A cysteine on a loop, flanked by two alanines, marked the site studied here, and nearby helices supplied much of the surrounding surface. The target was an Fe-S cluster protein from an unclassified Novosphingobium, or possibly one domain of that protein.

Target sequence: MLAAAMELTKYPWNEAYGLKGTARSRSCGSAIEICLSLDVDGNVSAIGLKPHACAVGQAAASIFAQGVVGLNRDQLRNARQSLATWLADGGFTPDWPGMALLEPAQKYPARHSAILLAWDAALDALSK

Starting minibinder, 71 residues: GPSPEDAAWFRALLAIVGAMFIASTLARGEKVTREKAREMFEELKKMNPEFAEVIEEFYQEFLEVVDELNQ

Predicted starting complex, target first:
Amino acid sequence: MLAAAMELTKYPWNEAYGLKGTARSRSCGSAIEICLSLDVDGNVSAIGLKPHACAVGQAAASIFAQGVVGLNRDQLRNARQSLATWLADGGFTPDWPGMALLEPAQKYPARHSAILLAWDAALDALSK
Amino acid sequence: GPSPEDAAWFRALLAIVGAMFIASTLARGEKVTREKAREMFEELKKMNPEFAEVIEEFYQEFLEVVDELNQ
Repeated sequence: MLAAAMELTKYPWNEAYGLKGTARSRSCGSAIEICLSLDVDGNVSAIGLKPHACAVGQAAASIFAQGVVGLNRDQLRNARQSLATWLADGGFTPDWPGMALLEPAQKYPARHSAILLAWDAALDALSK
Repeated sequence: GPSPEDAAWFRALLAIVGAMFIASTLARGEKVTREKAREMFEELKKMNPEFAEVIEEFYQEFLEVVDELNQ
């Protein structure tokens, strides 16, 4: 249990990652801060997290971090759109490592904005 | 209260939250203490009142991990 969960959560904040972003959910009061670094090709090379979120929001942030390294801004924007569509309408689970853990959250619409926080904060970081 | 299925799901989320708490605390060079764990899990109960019993049960199990880290 915990050992497997610790593999999912190794993204401590690092001030050396120079791109910073935030997002907040007004429906549940959750928020997240993210710091990123990019490689020379514009792909995410590292990430740090400071979630101040409900349990599902914190789990979603960990899942985000597991899949984001190697992606560029367009891929991240497309992934965010696919996730938002899936939360609203169902269908095939997005192709993102570990996303299946979030499937029961479809029954809890009030928590959907908390799930999107990490993606939104990363896109905020990349807009600067 | 939540169904047994939803309770099992929420326990899986709590495992991730507990792991993130441990990792972030250790990254700051701090010890993971029972007092810090208590504060975090009480806040989770406030944010998730429908799962408060599940959270309290998980917290008791989580304390065993805290004790092990401090040996």

All structures and outcomes were computed by modelling and comparing complexes, and none was measured.

The binder's first helix made most of the starting interface, from D6 and W9 near target Y108 to A27 against target P12. Its second helix reached the cysteine, target C54, and the following loop met target R111. All mutations were in the binder, each applied to the best design so far.

In the first design, the loop mutation N48Y was predicted to weaken binding. The asparagine had hydrogen-bonded to target R111, whereas with tyrosine the binder could not be placed reliably. The ring may have been too bulky for this spot, and the starting design was retained.

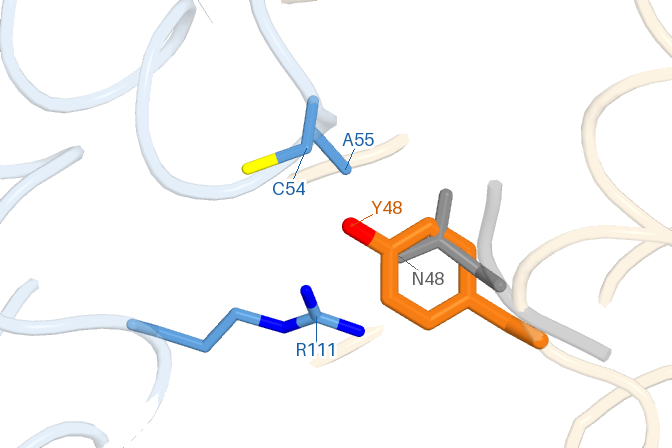
N48Y is shown near target C54, A55 and R111, with the old side chain gray, the new one orange and target residues blue. In every panel, a dashed line is a polar contact in that particular model; the discussion ignores those that don't recur across predictions.

The N48T design was expected to bind far more tightly than the starting one. Threonine gave up the hydrogen bond and only grazed target C54 and R111, while binder L13 gained contact with target A59. A compact side chain perhaps let the first helix seat better. N48T was carried forward.

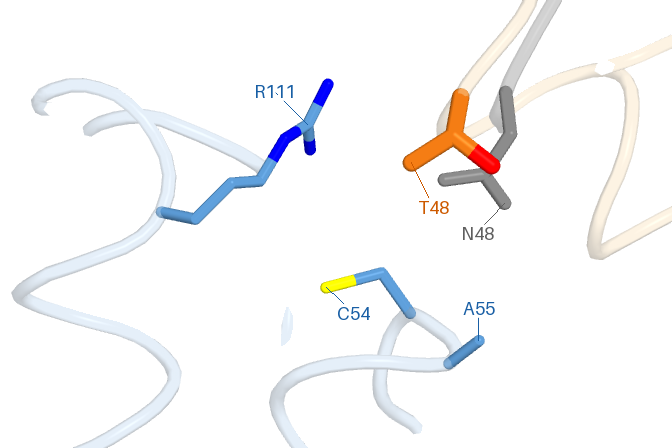
N48T is shown beside target C54, A55 and R111.

With W9F+A23V in the first helix, the binder's predicted hold loosened greatly. W9 had lain against target P104, A105 and Y108 and hydrogen-bonded to the backbone of target L101, while A23 had brushed target T9. The variant had no dependable placement. Phenylalanine lacks tryptophan's ring NH, a plausible cause, although neither mutation was tested alone.

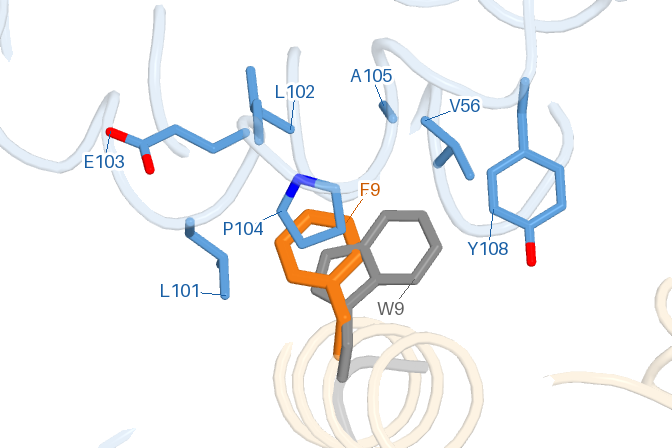
W9F is overlaid on the earlier pose, near target L101, P104, A105 and Y108.

S24Q, also in the first helix, left predicted binding about as it was. Serine had made no lasting contact, whereas the longer glutamine hydrogen-bonded to the backbone of target Y11 and L49. Binder A19 lost contact with target T9, possibly offsetting the gain, and the mutation was not kept.

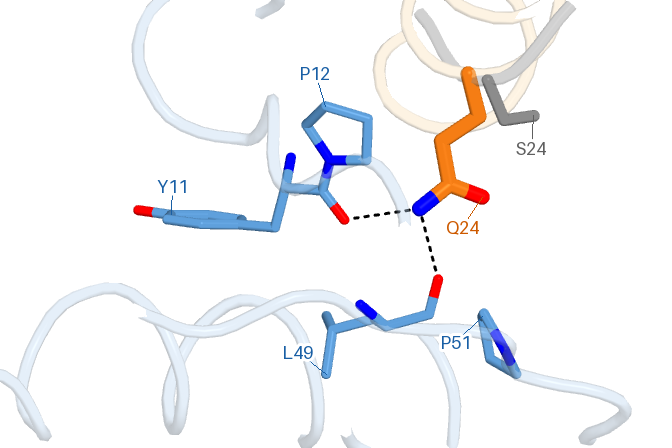
S24Q is shown with target Y11, P12, L49 and P51.

The A19V+E50D design was expected to bind far more weakly than the best design so far. A19 had nestled against target A5, M6 and T9, and loop residue E50 had formed a salt bridge with target R111. Neither replacement kept a steady contact, and the binder shifted, losing the packing of A15 on target M1 and a hydrogen bond from the M47 backbone to target R111. Valine's bulk, aspartate's shorter reach, or both could have been responsible.

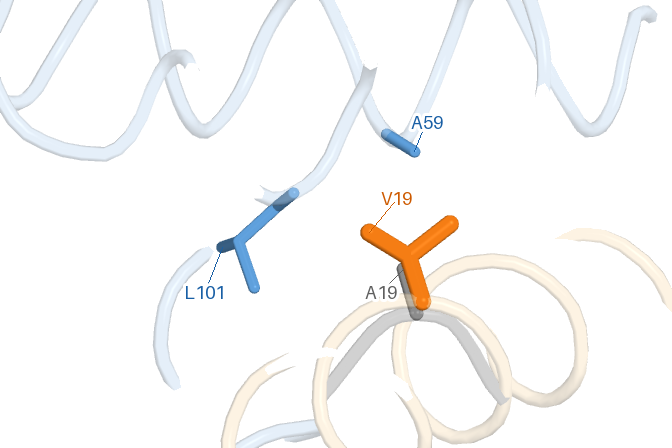
A19V is shown with the binders superimposed, near target A59 and L101.

With M20Y+L44N, the modelled hold stayed about the same. In the first helix, tyrosine retained target T9 and P51 but exchanged target Q58 for L8. In the second, asparagine replaced packing on target C54 with a hydrogen bond to the backbone of target A55. Contacts also shifted at binder L13, I16 and A19. The trades apparently balanced, and the pair was set aside.

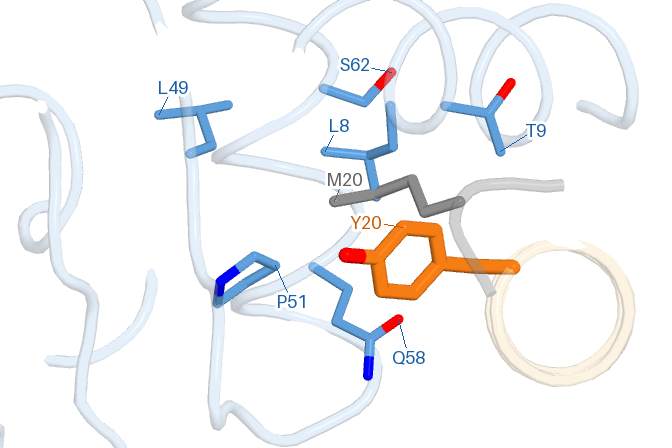
M20Y is shown among target L8, T9, P51 and Q58.

A12R+E43D was predicted to strengthen binding. In the first helix, alanine had scarcely reached target L101, whereas arginine rested against it, presumably using its hydrocarbon stem. Position 43, in the second helix, made no stable contact before or after. This suggested position 12 as the source of the gain without proving it. Both mutations joined N48T in the best design so far.

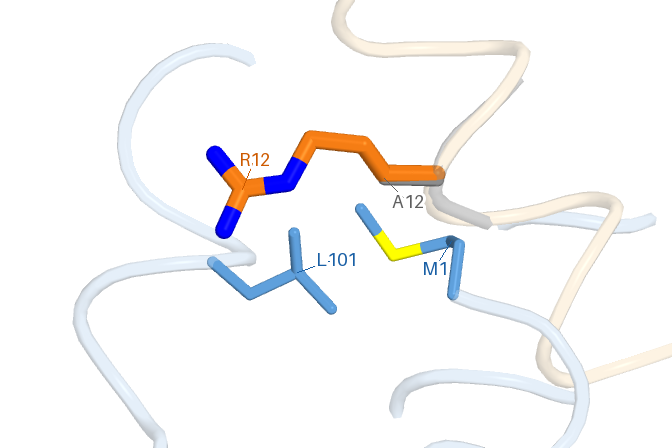
A12R is shown beside target M1 and L101.

The V65A design was expected to bind about as tightly as this new best. Shortening the third-helix side chain nearly removed its contact with target L2, and binder A19 lost target T9. Both contacts seemed dispensable, but with nothing gained, valine stayed.

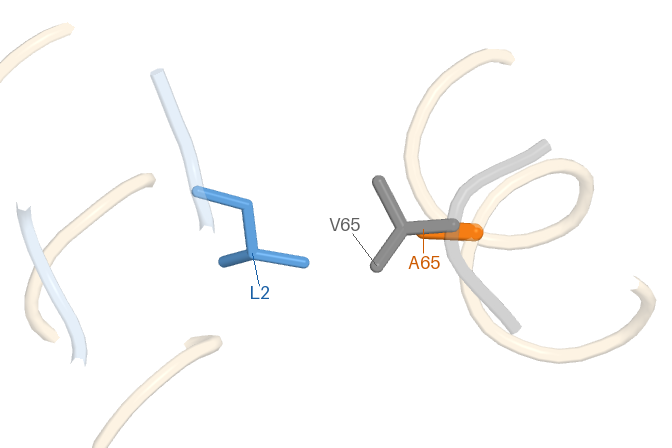
V65A is shown next to target L2.

With A27D in the first helix, the predicted hold was essentially unchanged. Aspartate leaned on target P12, which alanine only skimmed in the best design so far. A carboxylate has little to offer a nonpolar proline ring, which may explain why the extra contact brought no benefit.

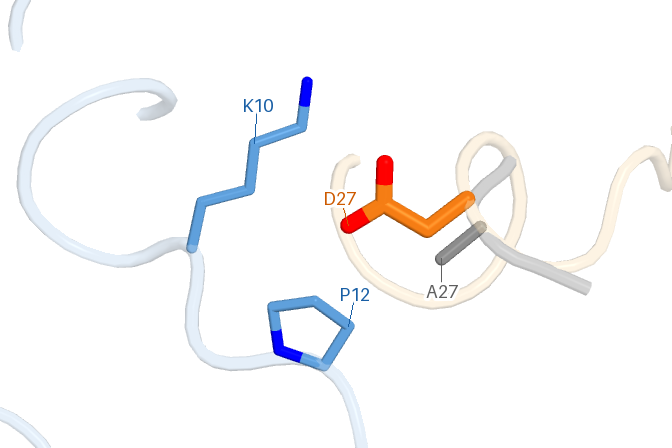
A27D is shown near target K10 and P12.

The first-helix pair I16V+A23V left modelled binding much as it was. Although one carbon smaller, V16 preserved isoleucine's contacts with target T9 and A59. V23 met target P12, where alanine had only brushed target T9. These modest hydrophobic changes were tolerated together but not adopted.

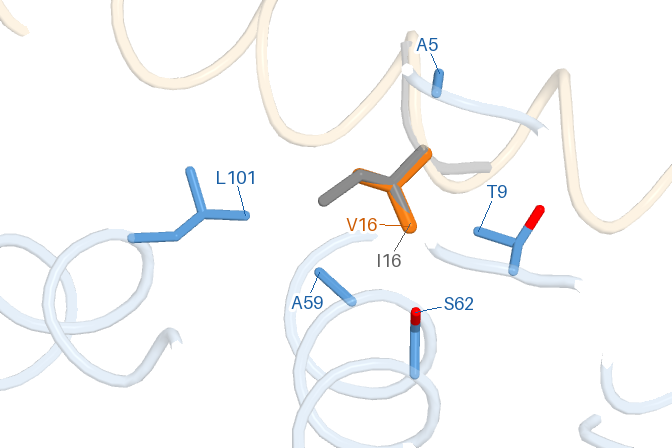
I16V is shown among target A5, T9, A59, S62 and L101.

The L14G+G18R design was expected to bind far more weakly. L14 had only grazed target A55, and G18 and both new residues lacked steady contacts. Elsewhere, binder L13 lost target A59 and binder V65 lost target L2, while binder W9 gained target V56. Direct contacts explained little, though replacing leucine with flexible glycine may have unsettled the first helix.

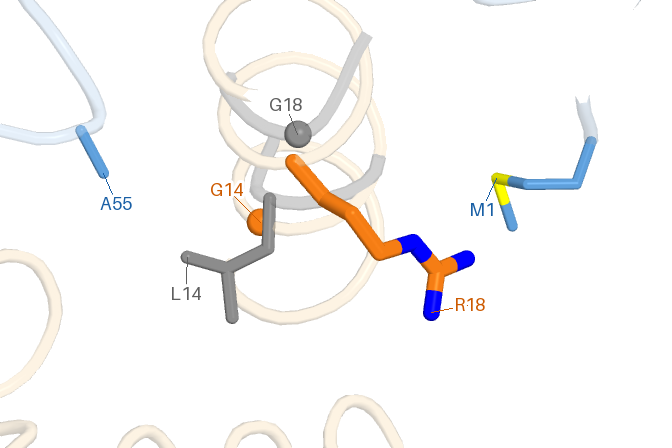
L14G+G18R is shown with target M1 and A55.

With L13A+A19Q, the predicted hold loosened sharply. Leucine had spanned target V56, A59 and L101, but alanine hardly reached target A55 and A59. Glutamine kept target A5 and traded target M6 and T9 for L8. Binder M20 and V65 each lost a contact too, although W9 gained one. An underfilled hydrophobic patch and crowding at position 19 were both plausible causes.

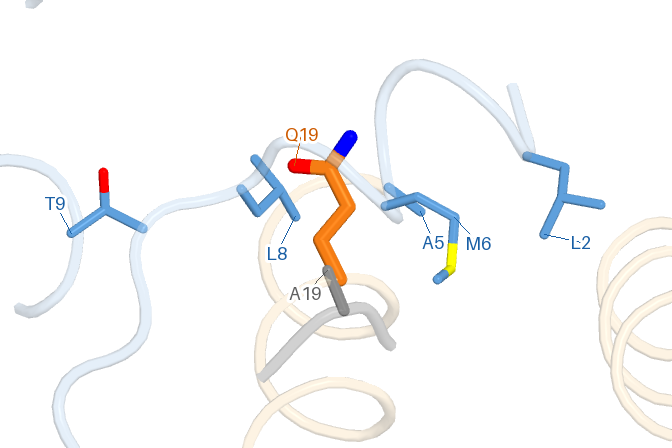
A19Q is shown among target L2, A5, M6, L8 and T9.

L13I+A15Q had little effect on predicted binding. Isoleucine held target A59 and L101 and moved from target V56 to A55, while binder W9 picked up V56 and binder L44 also reached A55. Glutamine lost alanine's contact with target M1. The hydrophobic patch thus stayed covered, probably explaining the tolerance, and the best design so far stood.

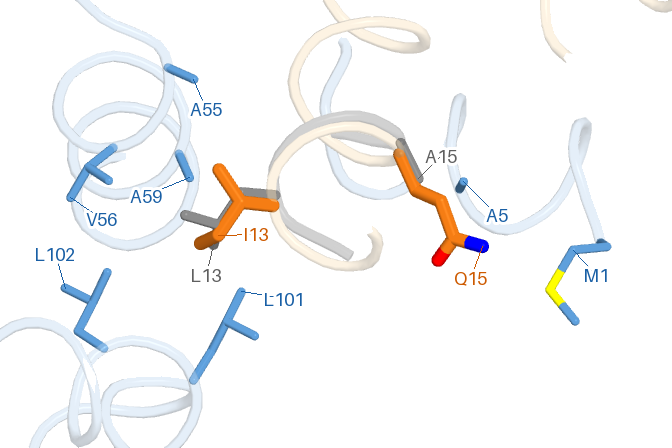
L13I+A15Q is shown with target M1, A55, V56, A59 and L101.

The A19S design was expected to bind about as tightly as the best so far. Of target A5, M6 and T9, serine retained only M6, and binder M20 lost target Q58. Set beside the valine and glutamine designs, this hinted that position 19 needed to stay small, although each of those carried a second mutation.

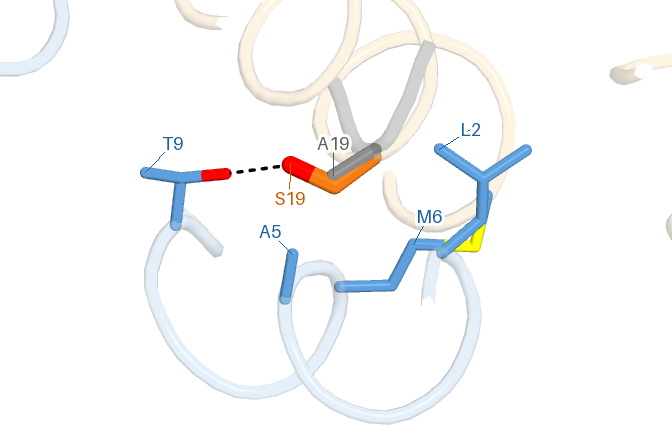
A19S is shown near target L2, A5, M6 and T9.

With R12E, the modelled hold remained steady. Glutamate lay against target L101 as arginine had. Since reversing the charge made little difference, any benefit at this position probably came from the methylene groups that both side chains possess. Arginine was retained.

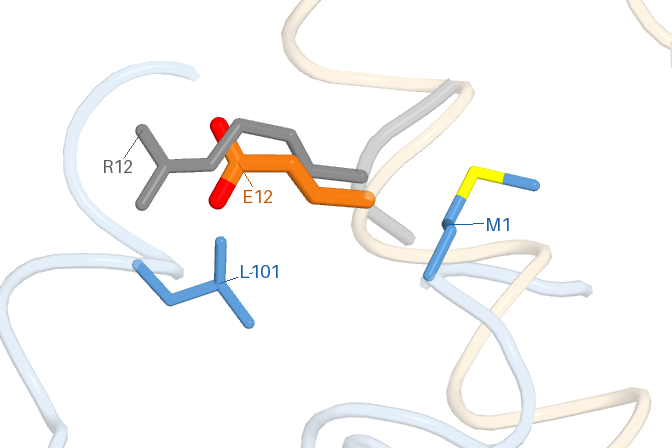
R12E is shown beside target M1 and L101.

W9V+I16V was predicted to weaken binding severely. W9 had engaged target L101, P104, A105 and Y108, and I16 target T9 and A59, but the variant yielded no trustworthy arrangement. Because I16V had been tolerated alongside A23V, suspicion fell on position 9, where valine could supply neither a broad ring nor a side-chain hydrogen bond.

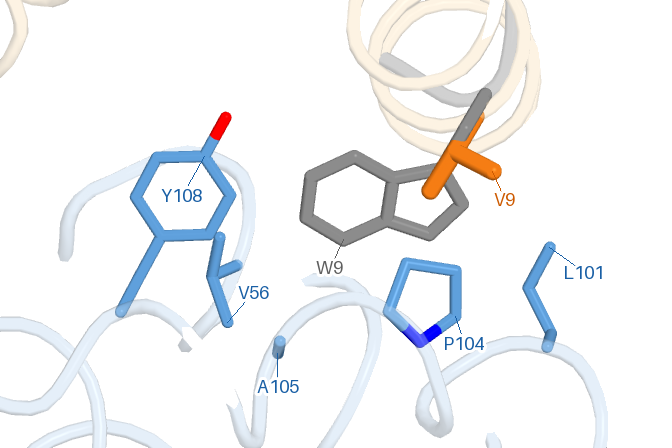
W9V is overlaid on the earlier pose, near target L101, P104, A105 and Y108.

The A23V+L44M design was expected to bind more weakly. V23 again reached target P12, while methionine moved the second-helix contact from target C54 to A55. The earlier tolerance of A23V made methionine the likelier cause. Yet asparagine had also given up target C54 in a design with no net penalty, so that loss alone did not explain the result.

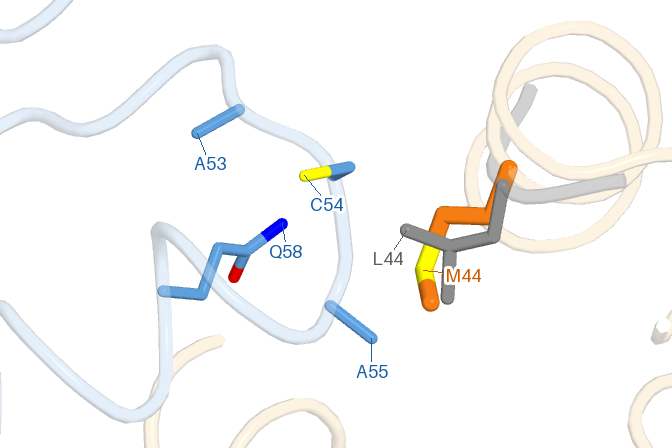
L44M is shown with target A53, C54, A55 and Q58.

With L13M+V17L, the binder's predicted hold became far looser. These residues, one helical turn apart, had together covered target A55, V56, Q58, A59 and L101, and the variant could not be positioned with confidence. Both replacements were hydrophobic, so the trouble was probably length or shape at one or both positions.

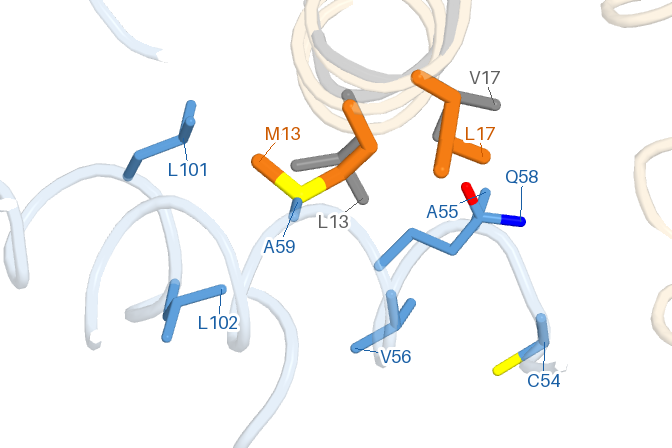
L13M+V17L is overlaid on the earlier pose, near target A55, V56, Q58, A59 and L101.

R12K+A15M left computed binding about the same. Lysine maintained the contact with target L101, again consistent with a role for the stem. Methionine touched target L2 as well as M1, but this wider coverage of the target's N-terminus brought no evident advantage, and the pair was not kept.

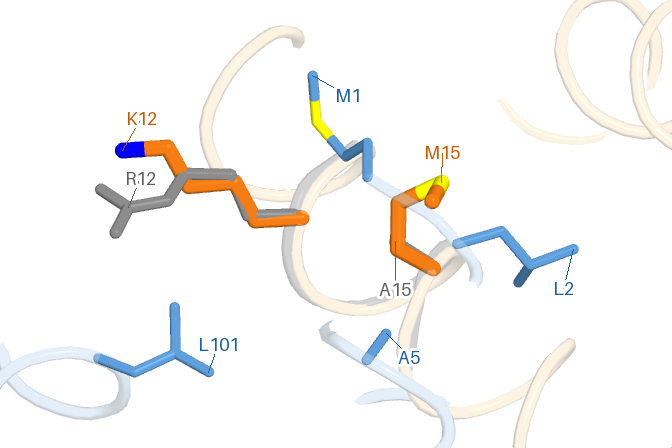
R12K+A15M is shown with target M1, L2, A5 and L101.

The best design overall carried A12R+E43D+N48T. It was predicted to bind far more tightly than the starting design, with a confidently modelled interface.

Final sequence: GPSPEDAAWFRRLLAIVGAMFIASTLARGEKVTREKAREMFEDLKKMTPEFAEVIEEFYQEFLEVVDELNQ

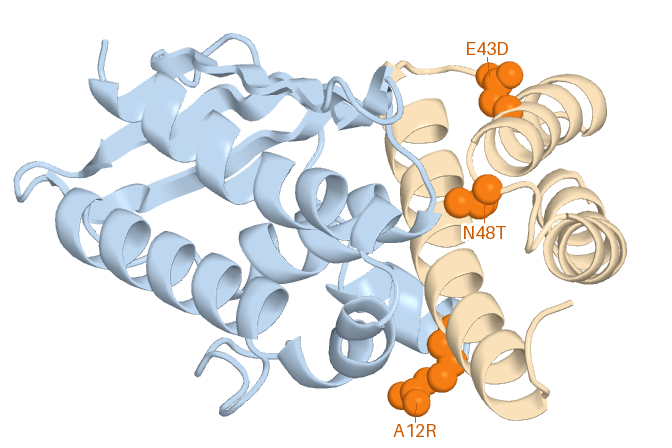
The final complex is shown with the target pale blue, the binder pale orange and the side chains changed by A12R+E43D+N48T as orange spheres.

The predictions favored a binder whose first helix presented a closely fitted, mostly hydrophobic face. It had tryptophan at position 9 to cover target P104, A105 and Y108 and bond to the L101 backbone, with binder D6 nearby pairing with target K107. Leucine or isoleucine suited position 13, isoleucine or valine position 16, and alanine or serine position 19, while V17 and M20 covered target A55, Q58, T9 and P51. Position 12 accepted a long side chain of either charge against target L101. In the loop facing target R111, threonine at position 48 gave the clearest single gain.

The predictions argued against tyrosine at position 48 and, on the less certain evidence of paired mutations, against shrinking W9 or L13, enlarging A19, or introducing L13M+V17L, L14G+G18R or A23V+L44M. Extra contacts at the margins, through binder positions 15, 24 and 27, brought no predicted improvement.